The target is the probable chemoreceptor glutamine deamidase CheD from Pseudomonadota.

Target sequence: MIRPLHPVEIFLQPGDHYFADRDTRIRTVLGSCVSMTFWHPQLLVGGMCHYMLPERGGERREGDWPAPDGRYADEAIALLMKKMDAVGASHKEYQVKLFGGGNMFPETNKNMNVMSQVGSRNVQAARRLAKQHGFTCVAEHLGDIGHRNVIFEVWSGEVWVKHTNVVSIAGLEPLNRRLG

Starting nanobody, numbered sequentially along the chain: QVQLQESGGGLVQAGGSLRLSCTTSGFTGTLIMMSWFRQAPGEEREFVGAIMVFGGDTYYADSVKGRFTISRDNAKNTFYLQMNSLKTEDTAVYYCAALFYGRLPDGDGVYYMYWGQGTQVTVSS

Backbone model:
């Protein structure tokens, strides 16, 4: 696929989603949050989300229908599927990739395995929802420690990942040494 | 500039209760999570618990589960650690730590952690 001369640049904040054509690349950064990319290899269209929780807490009441909120996995995917439906291709024709779900704390801290649950719930939601809606997941870069900067190139379907540790702010350096 | 200020530490008898506060101010990025850690002399820092700002889910170390509760007062931009049924093993310096999300000038995103200066909790037998 040919890279456009002047790509449209989209950055997703937590809770954002975007659906685009071959002129676009979409990027985000992920801690324990998850991004799913959806790419159609023939139409060269695709979308990306950045959700923070699997689903809303509590129940929805009759007659209480808030606008969809992309901070929830099920709602973010629904927003993207609405865009896919407007294109008219089957969901089965999209390639899905999963990113994120990291643990934001260094392993050297006692009891840090508890914090892996934050990321793992979001990862499990991505896998469950992809299966539920008939999507084919073709690649993953999930879990582990640190955050991920992710770039999705809609013209090729390629996703670039930079995986690094969380940056500690200077006023905390003496504390970190004593902990180590 | 983010400022984290812990308060509420002190001396308490075993079986007693204490509430720590962490007040945040001056932040311009997105606050993702507030957490509490503790460190006793000669020991490694220990995760105590955390609250996810969006959604309000809480997580606790096994050693404090059922005794400690993290909560947030959105109106006062303050986070609390309620410590009940305190044991001598809970003696430590307690720190709050805030996880933020922001953008670097080159366009990359970054997650970064601010730490408070700590407050001493001493549980006497």
């Amino acid at each position: 696929m040919i890279r456009p001369l002047h790509p449209v640049e989209i950055f997703l904040q937590p809770g954002d989603h975007y659906f685009a054509d071959r002129d676009t690349r979409i990027r985000t950064v992920l801690g324990s949050c998850v991004s799913m990319t959806f790419w159609h290899p023939q139409l060269l269209v695709g979308g990306m989300c950045h959700y923070m929780l699997p689903e809303r807490g509590g129940e929805r009441r009759e007659g209480d229908w808030p606008a969809p909120d992309g901070r929830y996995a099920d709602e973010a995917i629904a927003l993207l599927m609405k865009k896919m439906d407007a294109v008219g291709a089957s969901h089965k024709e999209y390639q899905v990739k999963l990113f994120g779900g990291g643990n934001m704390f260094p392993e050297t801290n006692k009891n840090m395995n508890v914090m892996s649950q934050v990321g793992s719930r979001n990862v499990q939601a991505a896998r469950r929802l992809a299966k539920q809606h008939g999507f084919t997941c073709v690649a993953e870069h999930l879990g582990d420690i640190g955050h991920r900067n992710v770039i999705f190139e809609v013209w090729s379907g390629e996703v670039w990942v930079k995986h690094t540790n969380v940056v500690s702010i200077a006023g905390l350096e003496p504390l970190n040494r004593r902990l180590g | 500039q983010v400022q984290l200020q812990e308060s509420g530490g002190g001396l308490v008898q075993a079986g007693g209760s204490l509430r720590l506060s962490c007040t945040t101010s001056g932040f311009t990025g997105t606050l993702i999570m507030m957490s509490w850690f503790r460190q006793a002399p000669g020991e490694e820092r220990e995760f105590v618990g955390a609250i996810m700002v969006f959604g309000g889910d809480t997580y606790y170390a096994d050693s404090v589960k059922g005794r400690f509760t993290i909560s947030r007062d959105n109106a006062k931009n303050t986070f609390y650690l309620q410590m009940n049924s305190l044991k001598t093993e809970d003696t430590a310096v307690y720190y709050c730590a805030a996880l933020f999300y922001g953008r670097l000038p080159d366009g990359d995103g970054v997650y970064y952690m601010y730490w408070g200066q700590g407050t001493q909790v001493t549980v006497s037998s």

All structures and changes in binding described here are computed predictions, not laboratory measurements.

The first variant carries Y101W in the binder's CDR3 and scores below the starting design. Tyr101 lies against the target's Phe11, Pro14 and Val29. Tryptophan offers this nonpolar patch a larger ring, but the variant cannot be placed reliably on CheD, so the cause of the setback is unclear. The starting design remains the template, the best design so far, on which new mutations are made.

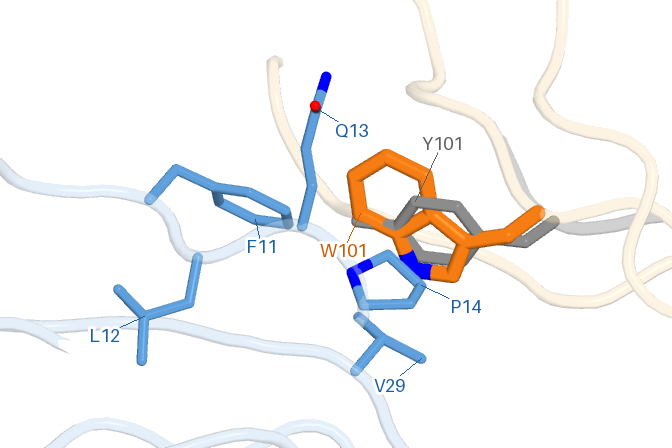
Y101W beside target Phe11, Pro14 and Val29, with the old side chain gray, the new one orange and target residues blue. In every panel, a dashed line is a polar contact in that particular model; the text goes by what most predictions agree on, which may be fewer bonds.

With I32F in CDR1 and Y111Q in CDR3, the modelled interface deteriorates. Ile32 only grazes target Met52, whereas Tyr111 nestles among target Val29, Leu30, Gly31, Met104 and His147. Losing that well-surrounded ring is the likelier cause, although the mutations come together and the resulting pose is uncertain.

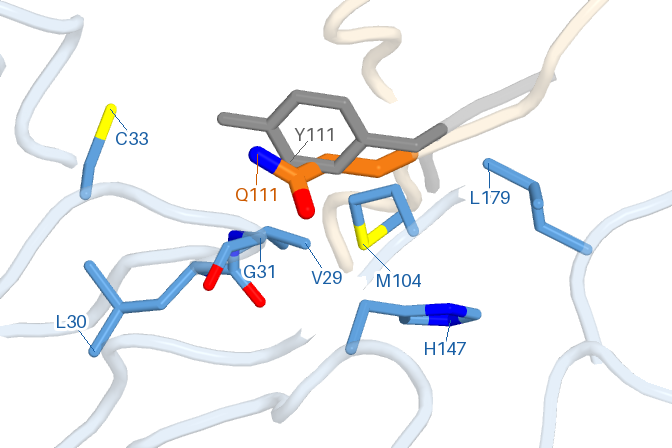
Y111Q among target Val29, Leu30, Gly31, Met104 and His147.

M33V, in CDR1, is predicted to boost binding. Both methionine and valine touch target Phe105, and elsewhere binder Glu44 loses its contact with target Lys110. The shorter, stiffer valine may meet the aromatic ring at less cost in flexibility, but the contacts alone do not explain the gain. This variant becomes the template.

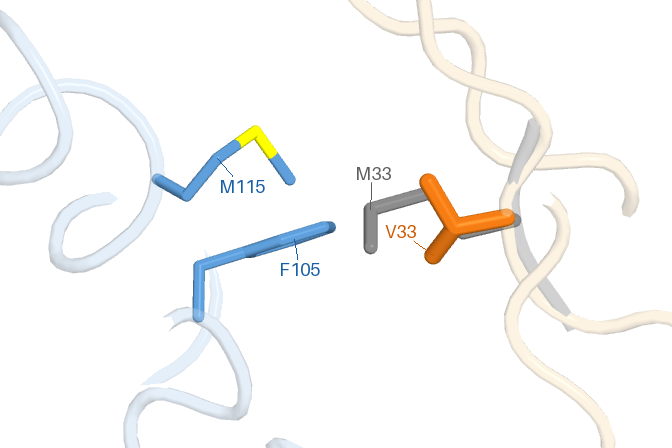
M33V beside target Phe105 and Met115.

Combining Y111E and Y114F in CDR3 makes the modelled interaction far weaker and leaves no dependable pose. Tyr114 only brushes target Ile169, and phenylalanine preserves its ring. Glutamate at 111 is more drastic, putting a charge where a ring meets target Val29, Leu30 and Met104. That is plausibly the costlier mutation, though it is not tested alone.

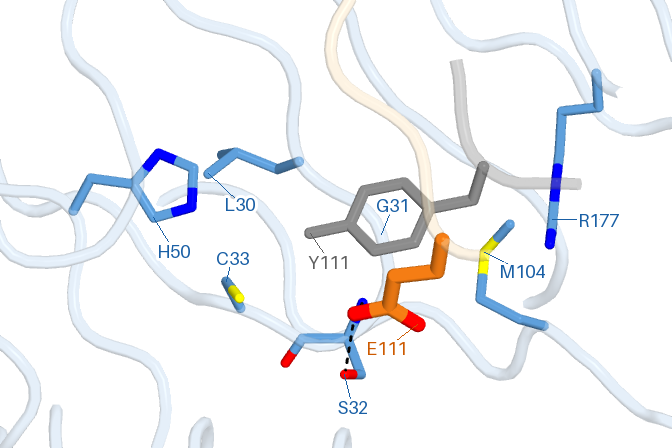
Y111E near target Leu30, Gly31, Ser32 and Met104.

The CDR3 pair L99F and D108Y scores far below the template. Before mutation, Leu99 contacts target Met104, while Asp108 forms salt bridges with target Arg27 and Lys162 and rests against Asn149. Both replacements add bulk, and tyrosine also removes the charge. With no trustworthy arrangement for the variant, their effects cannot be separated.

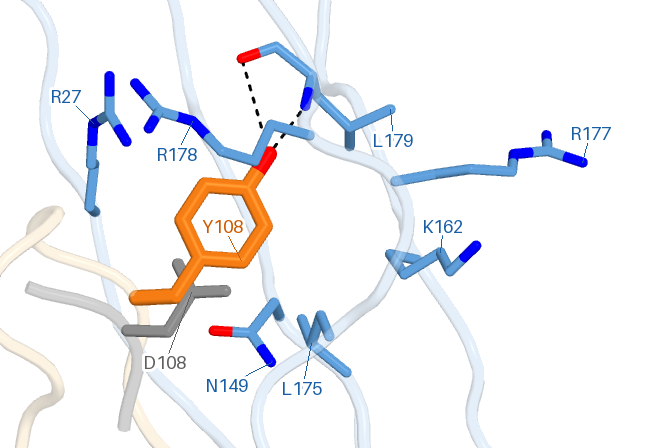
D108Y near target Arg27, Asn149 and Lys162.

In CDR2, F54Q is predicted to diminish binding greatly. Phe54 sits against the target's Met52, Leu53, Arg71 and Tyr72, which offer aliphatic, aromatic and cationic groups, all good partners for a phenyl ring. The variant's position is unresolved, but a polar amide probably makes a poor substitute here.

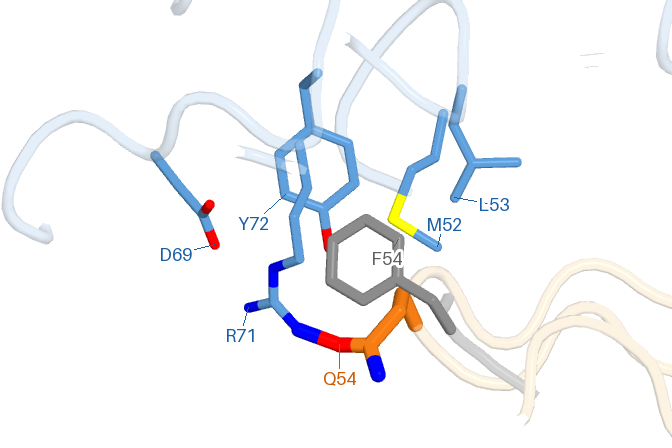
F54Q among target Met52, Leu53, Arg71 and Tyr72.

Y101I leaves the modelled interface about as good as before. Isoleucine keeps the contact with target Pro14 but gives up those that tyrosine makes with Phe11 and Val29. Position 101 thus appears to tolerate a smaller hydrophobic side chain. The template retains Tyr101.

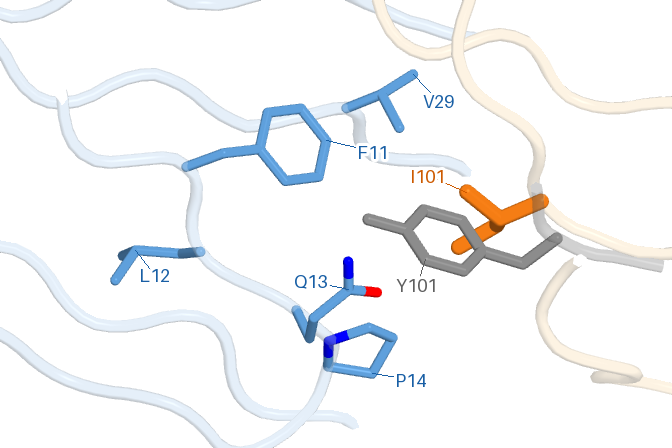
Y101I beside target Phe11, Pro14 and Val29.

When CDR2 receives Y59R, the modelled interface deteriorates sharply. Tyr59 covers Val114, Met115 and Val118 on a target helix. No credible pose emerges for the variant, but a charged, flexible arginine would be expected to suit this greasy surface poorly.

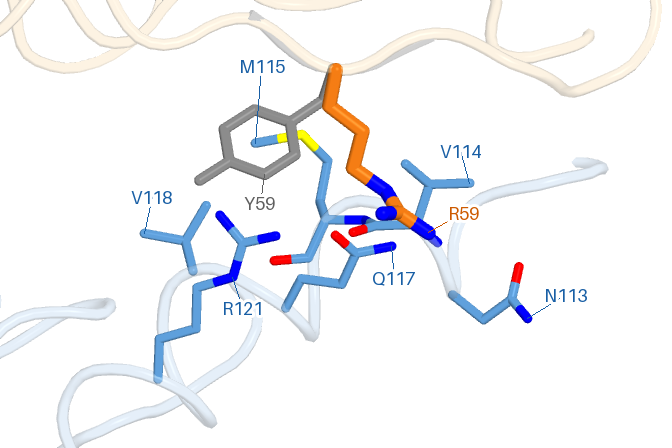
Y59R, overlaid on the template's pose, near target Val114, Met115, Val118 and Arg121.

The F54A variant scores far below the template, and its placement is uncertain. Alanine's methyl group can hardly span target Met52, Leu53, Arg71 and Tyr72 as the ring does. Together with F54Q, this suggests that the site needs size as well as nonpolar character.

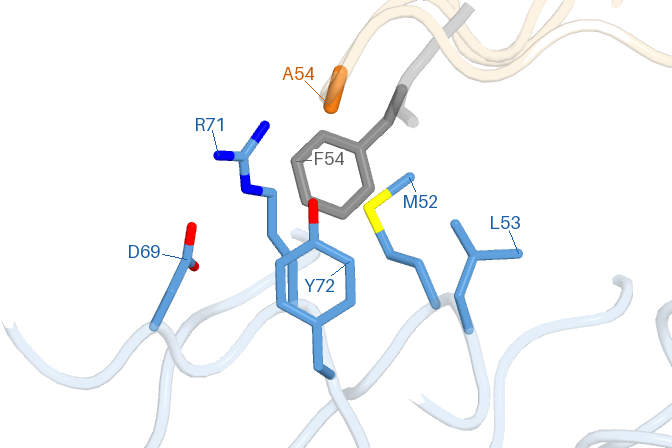
F54A among target Met52, Leu53, Arg71 and Tyr72.

With Y101W and D108N together, the modelled interaction gets much stronger. Trp101 keeps the contacts with target Phe11, Pro14 and Val29 and adds Gln13. Asn108 trades the salt bridges for a hydrogen bond to target Arg27, still touching Asn149. Further along, binder Met113 and Trp115 gain backbone hydrogen bonds to target Ile169, and binder Tyr112 meets target Val167, although the framework loses links to target Asn111 and Val114.

Better pairing with this target strand may underlie the gain. Because Y101W alone scores lower in the starting design, its effect may depend on Asn108 or Val33, or D108N may supply the benefit. Both mutations enter the template.

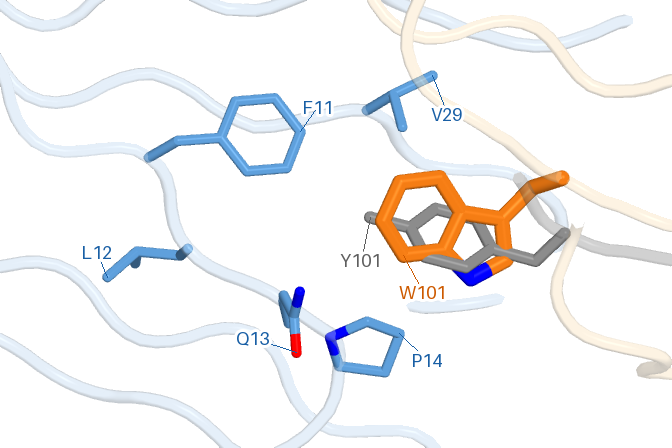
Y101W beside target Phe11, Gln13, Pro14 and Val29.

G109Y and Y111M, both in CDR3, are predicted to diminish binding substantially. Tyr109 reaches target Phe11 and Val29 but lacks glycine's backbone hydrogen bond to Asn149. Met111 keeps much of tyrosine's packing, yet loses target Val29 and the hydrogen bonds to Gly31 and Val167. Binder Arg103 and Asn108 also lose contacts, suggesting that one or both mutations unseat the loop.

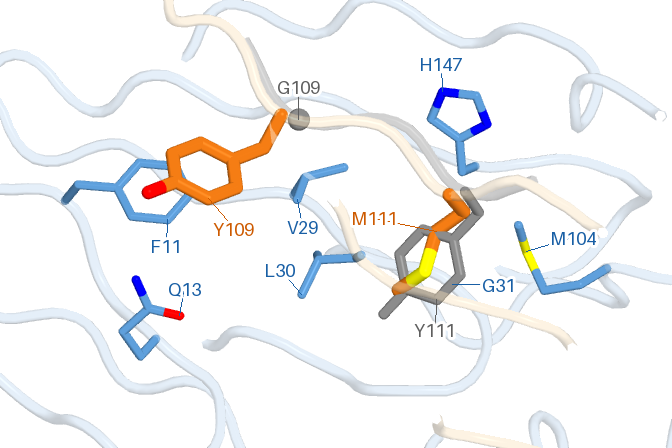
G109Y and Y111M near target Phe11, Val29, Gly31, Met104 and His147.

The modelled interface improves with I32D in CDR1. Ile32 has no consistent partner in the template, and Asp32 only skims target Met52, while binder Phe47 regains its contact with target Val114. So little direct contact leaves the gain largely unexplained, though aspartate might influence the loop's shape. The mutation is carried forward.

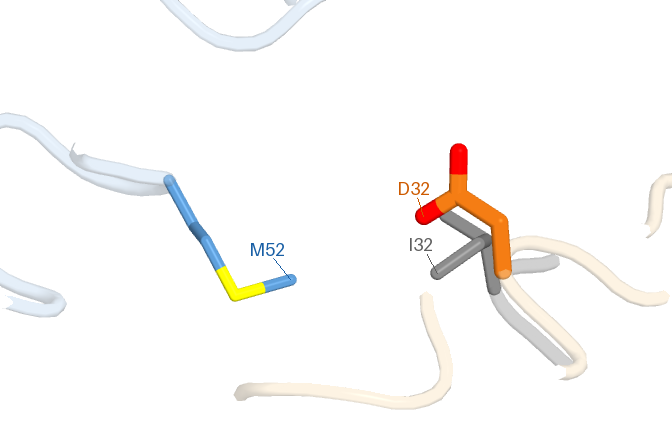
I32D near target Met52.

A variant bearing Y59L and N108Y scores below this template. Tyr59 spans target Val114, Met115, Gln117 and Val118, of which leucine reaches only Met115. Tyr108 keeps the contact with target Asn149 and adds Lys162. Reduced coverage of the helix is a reasonable explanation, but neither mutation is isolated.

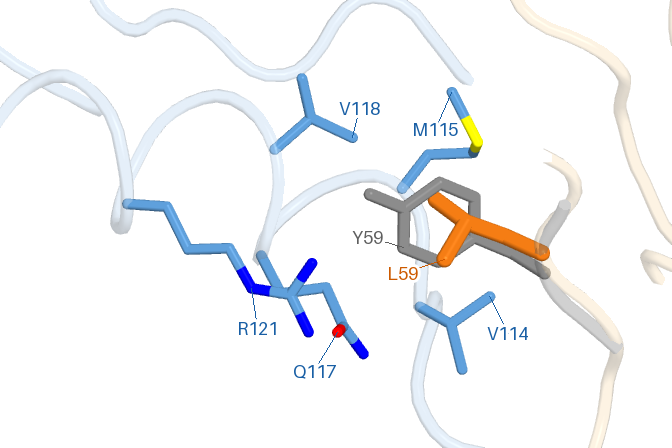
Y59L beside target Val114, Met115, Gln117 and Val118.

N108I scores about level with the template. Where asparagine rests against target Asn149, isoleucine makes only glancing contact with it and with Arg27. Backbone hydrogen bonds from binder Tyr111 to target Val167 and from binder Met113 to target Ile169 also disappear, so the contacts do not account for the even result. Asn108 stays.

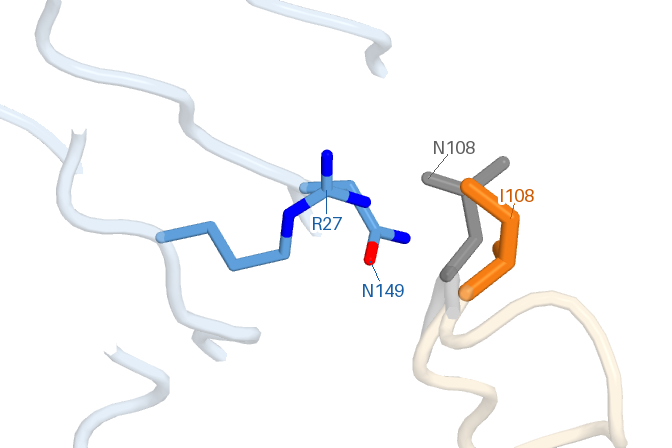
N108I near target Arg27 and Asn149.

After F54I, the modelled interaction gets weaker. Isoleucine still touches target Met52 and Arg71 but misses Leu53 and Tyr72. A medium-sized hydrophobic side chain apparently fills only part of the site that phenylalanine occupies, in keeping with the earlier mutations here.

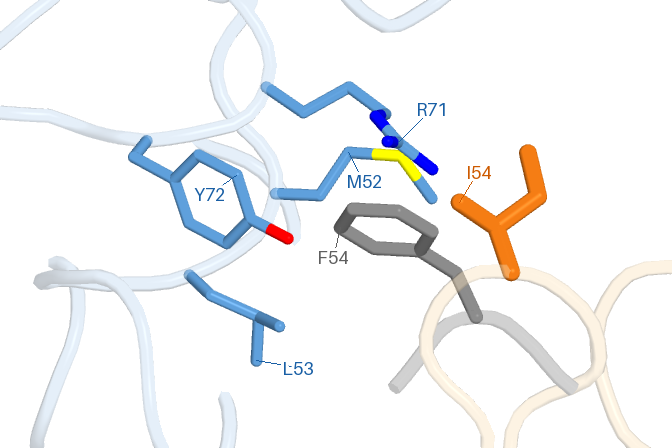
F54I among target Met52, Leu53, Arg71 and Tyr72.

V33Y leaves predicted binding essentially unchanged. Tyrosine preserves valine's contact with target Phe105, reaches Met115 and forms a hydrogen bond to Ser32. Meanwhile, the binder's Met52 leaves target Val118 for target Met52 and Leu53. Added contacts need not mean a better interface, perhaps because rearrangement offsets them. The template keeps Val33.

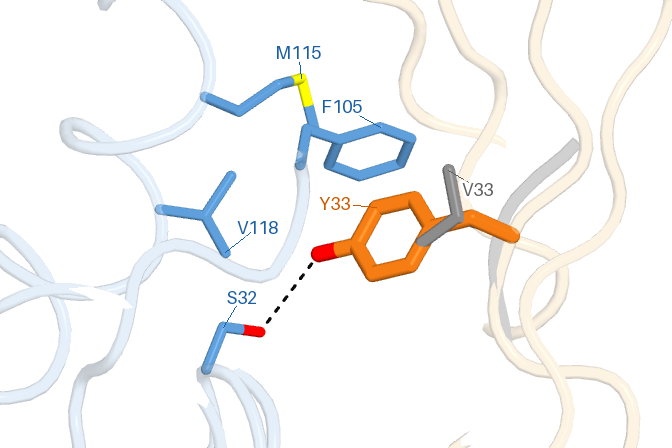
V33Y near target Ser32, Phe105, Met115 and Val118.

Pairing G107V with N108L in CDR3 is predicted to diminish binding. Gly107 lightly touches target Phe11 and Arg27, and valine retains only the latter. Leu108, like asparagine, contacts target Asn149. These small differences explain little, though valine may restrict a backbone that benefits from glycine's freedom. Neither mutation is kept.

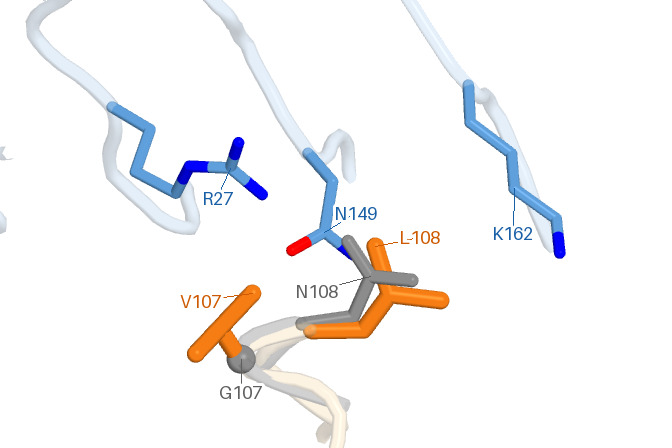
G107V and N108L near target Arg27, Asn149 and Lys162.

The best design overall carries I32D, M33V, Y101W and D108N. It scores far above the starting nanobody, and its interface is modelled with confidence.

Final sequence: QVQLQESGGGLVQAGGSLRLSCTTSGFTGTLDVMSWFRQAPGEEREFVGAIMVFGGDTYYADSVKGRFTISRDNAKNTFYLQMNSLKTEDTAVYYCAALFWGRLPDGNGVYYMYWGQGTQVTVSS

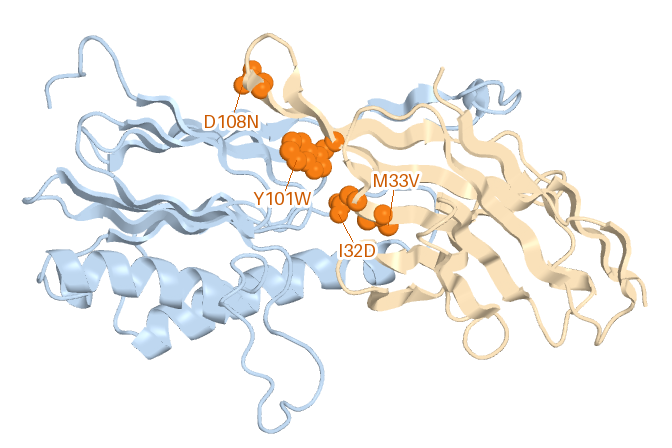
The final complex, with the target pale blue, the binder pale orange and side chains that differ from the start as orange spheres.

Against CheD, the predictions favor a binder with aromatic side chains on several largely nonpolar patches. In CDR2, Phe54 fills the site around target Leu53 and Tyr72, and Tyr59 covers the target helix from Val114 to Val118. In CDR3, Tyr111 lies between target Val29, Met104 and His147 and hydrogen-bonds to Gly31, although the evidence for its importance comes from paired mutations. The backbone of binder Tyr111, Met113 and Trp115 pairs with the target stretch from Val167 to Gly171.

Around this core, the predictions favor valine or tyrosine at binder position 33 against target Phe105, aspartate at the peripheral position 32, and Trp101 in combination with an uncharged residue at 108, either asparagine or isoleucine. They disfavor smaller or polar replacements for Phe54 and arginine at 59. Less certainly, they also argue against removing the ring at 111, shortening Tyr59 to leucine, or adding bulk at Leu99, Gly107 and Gly109.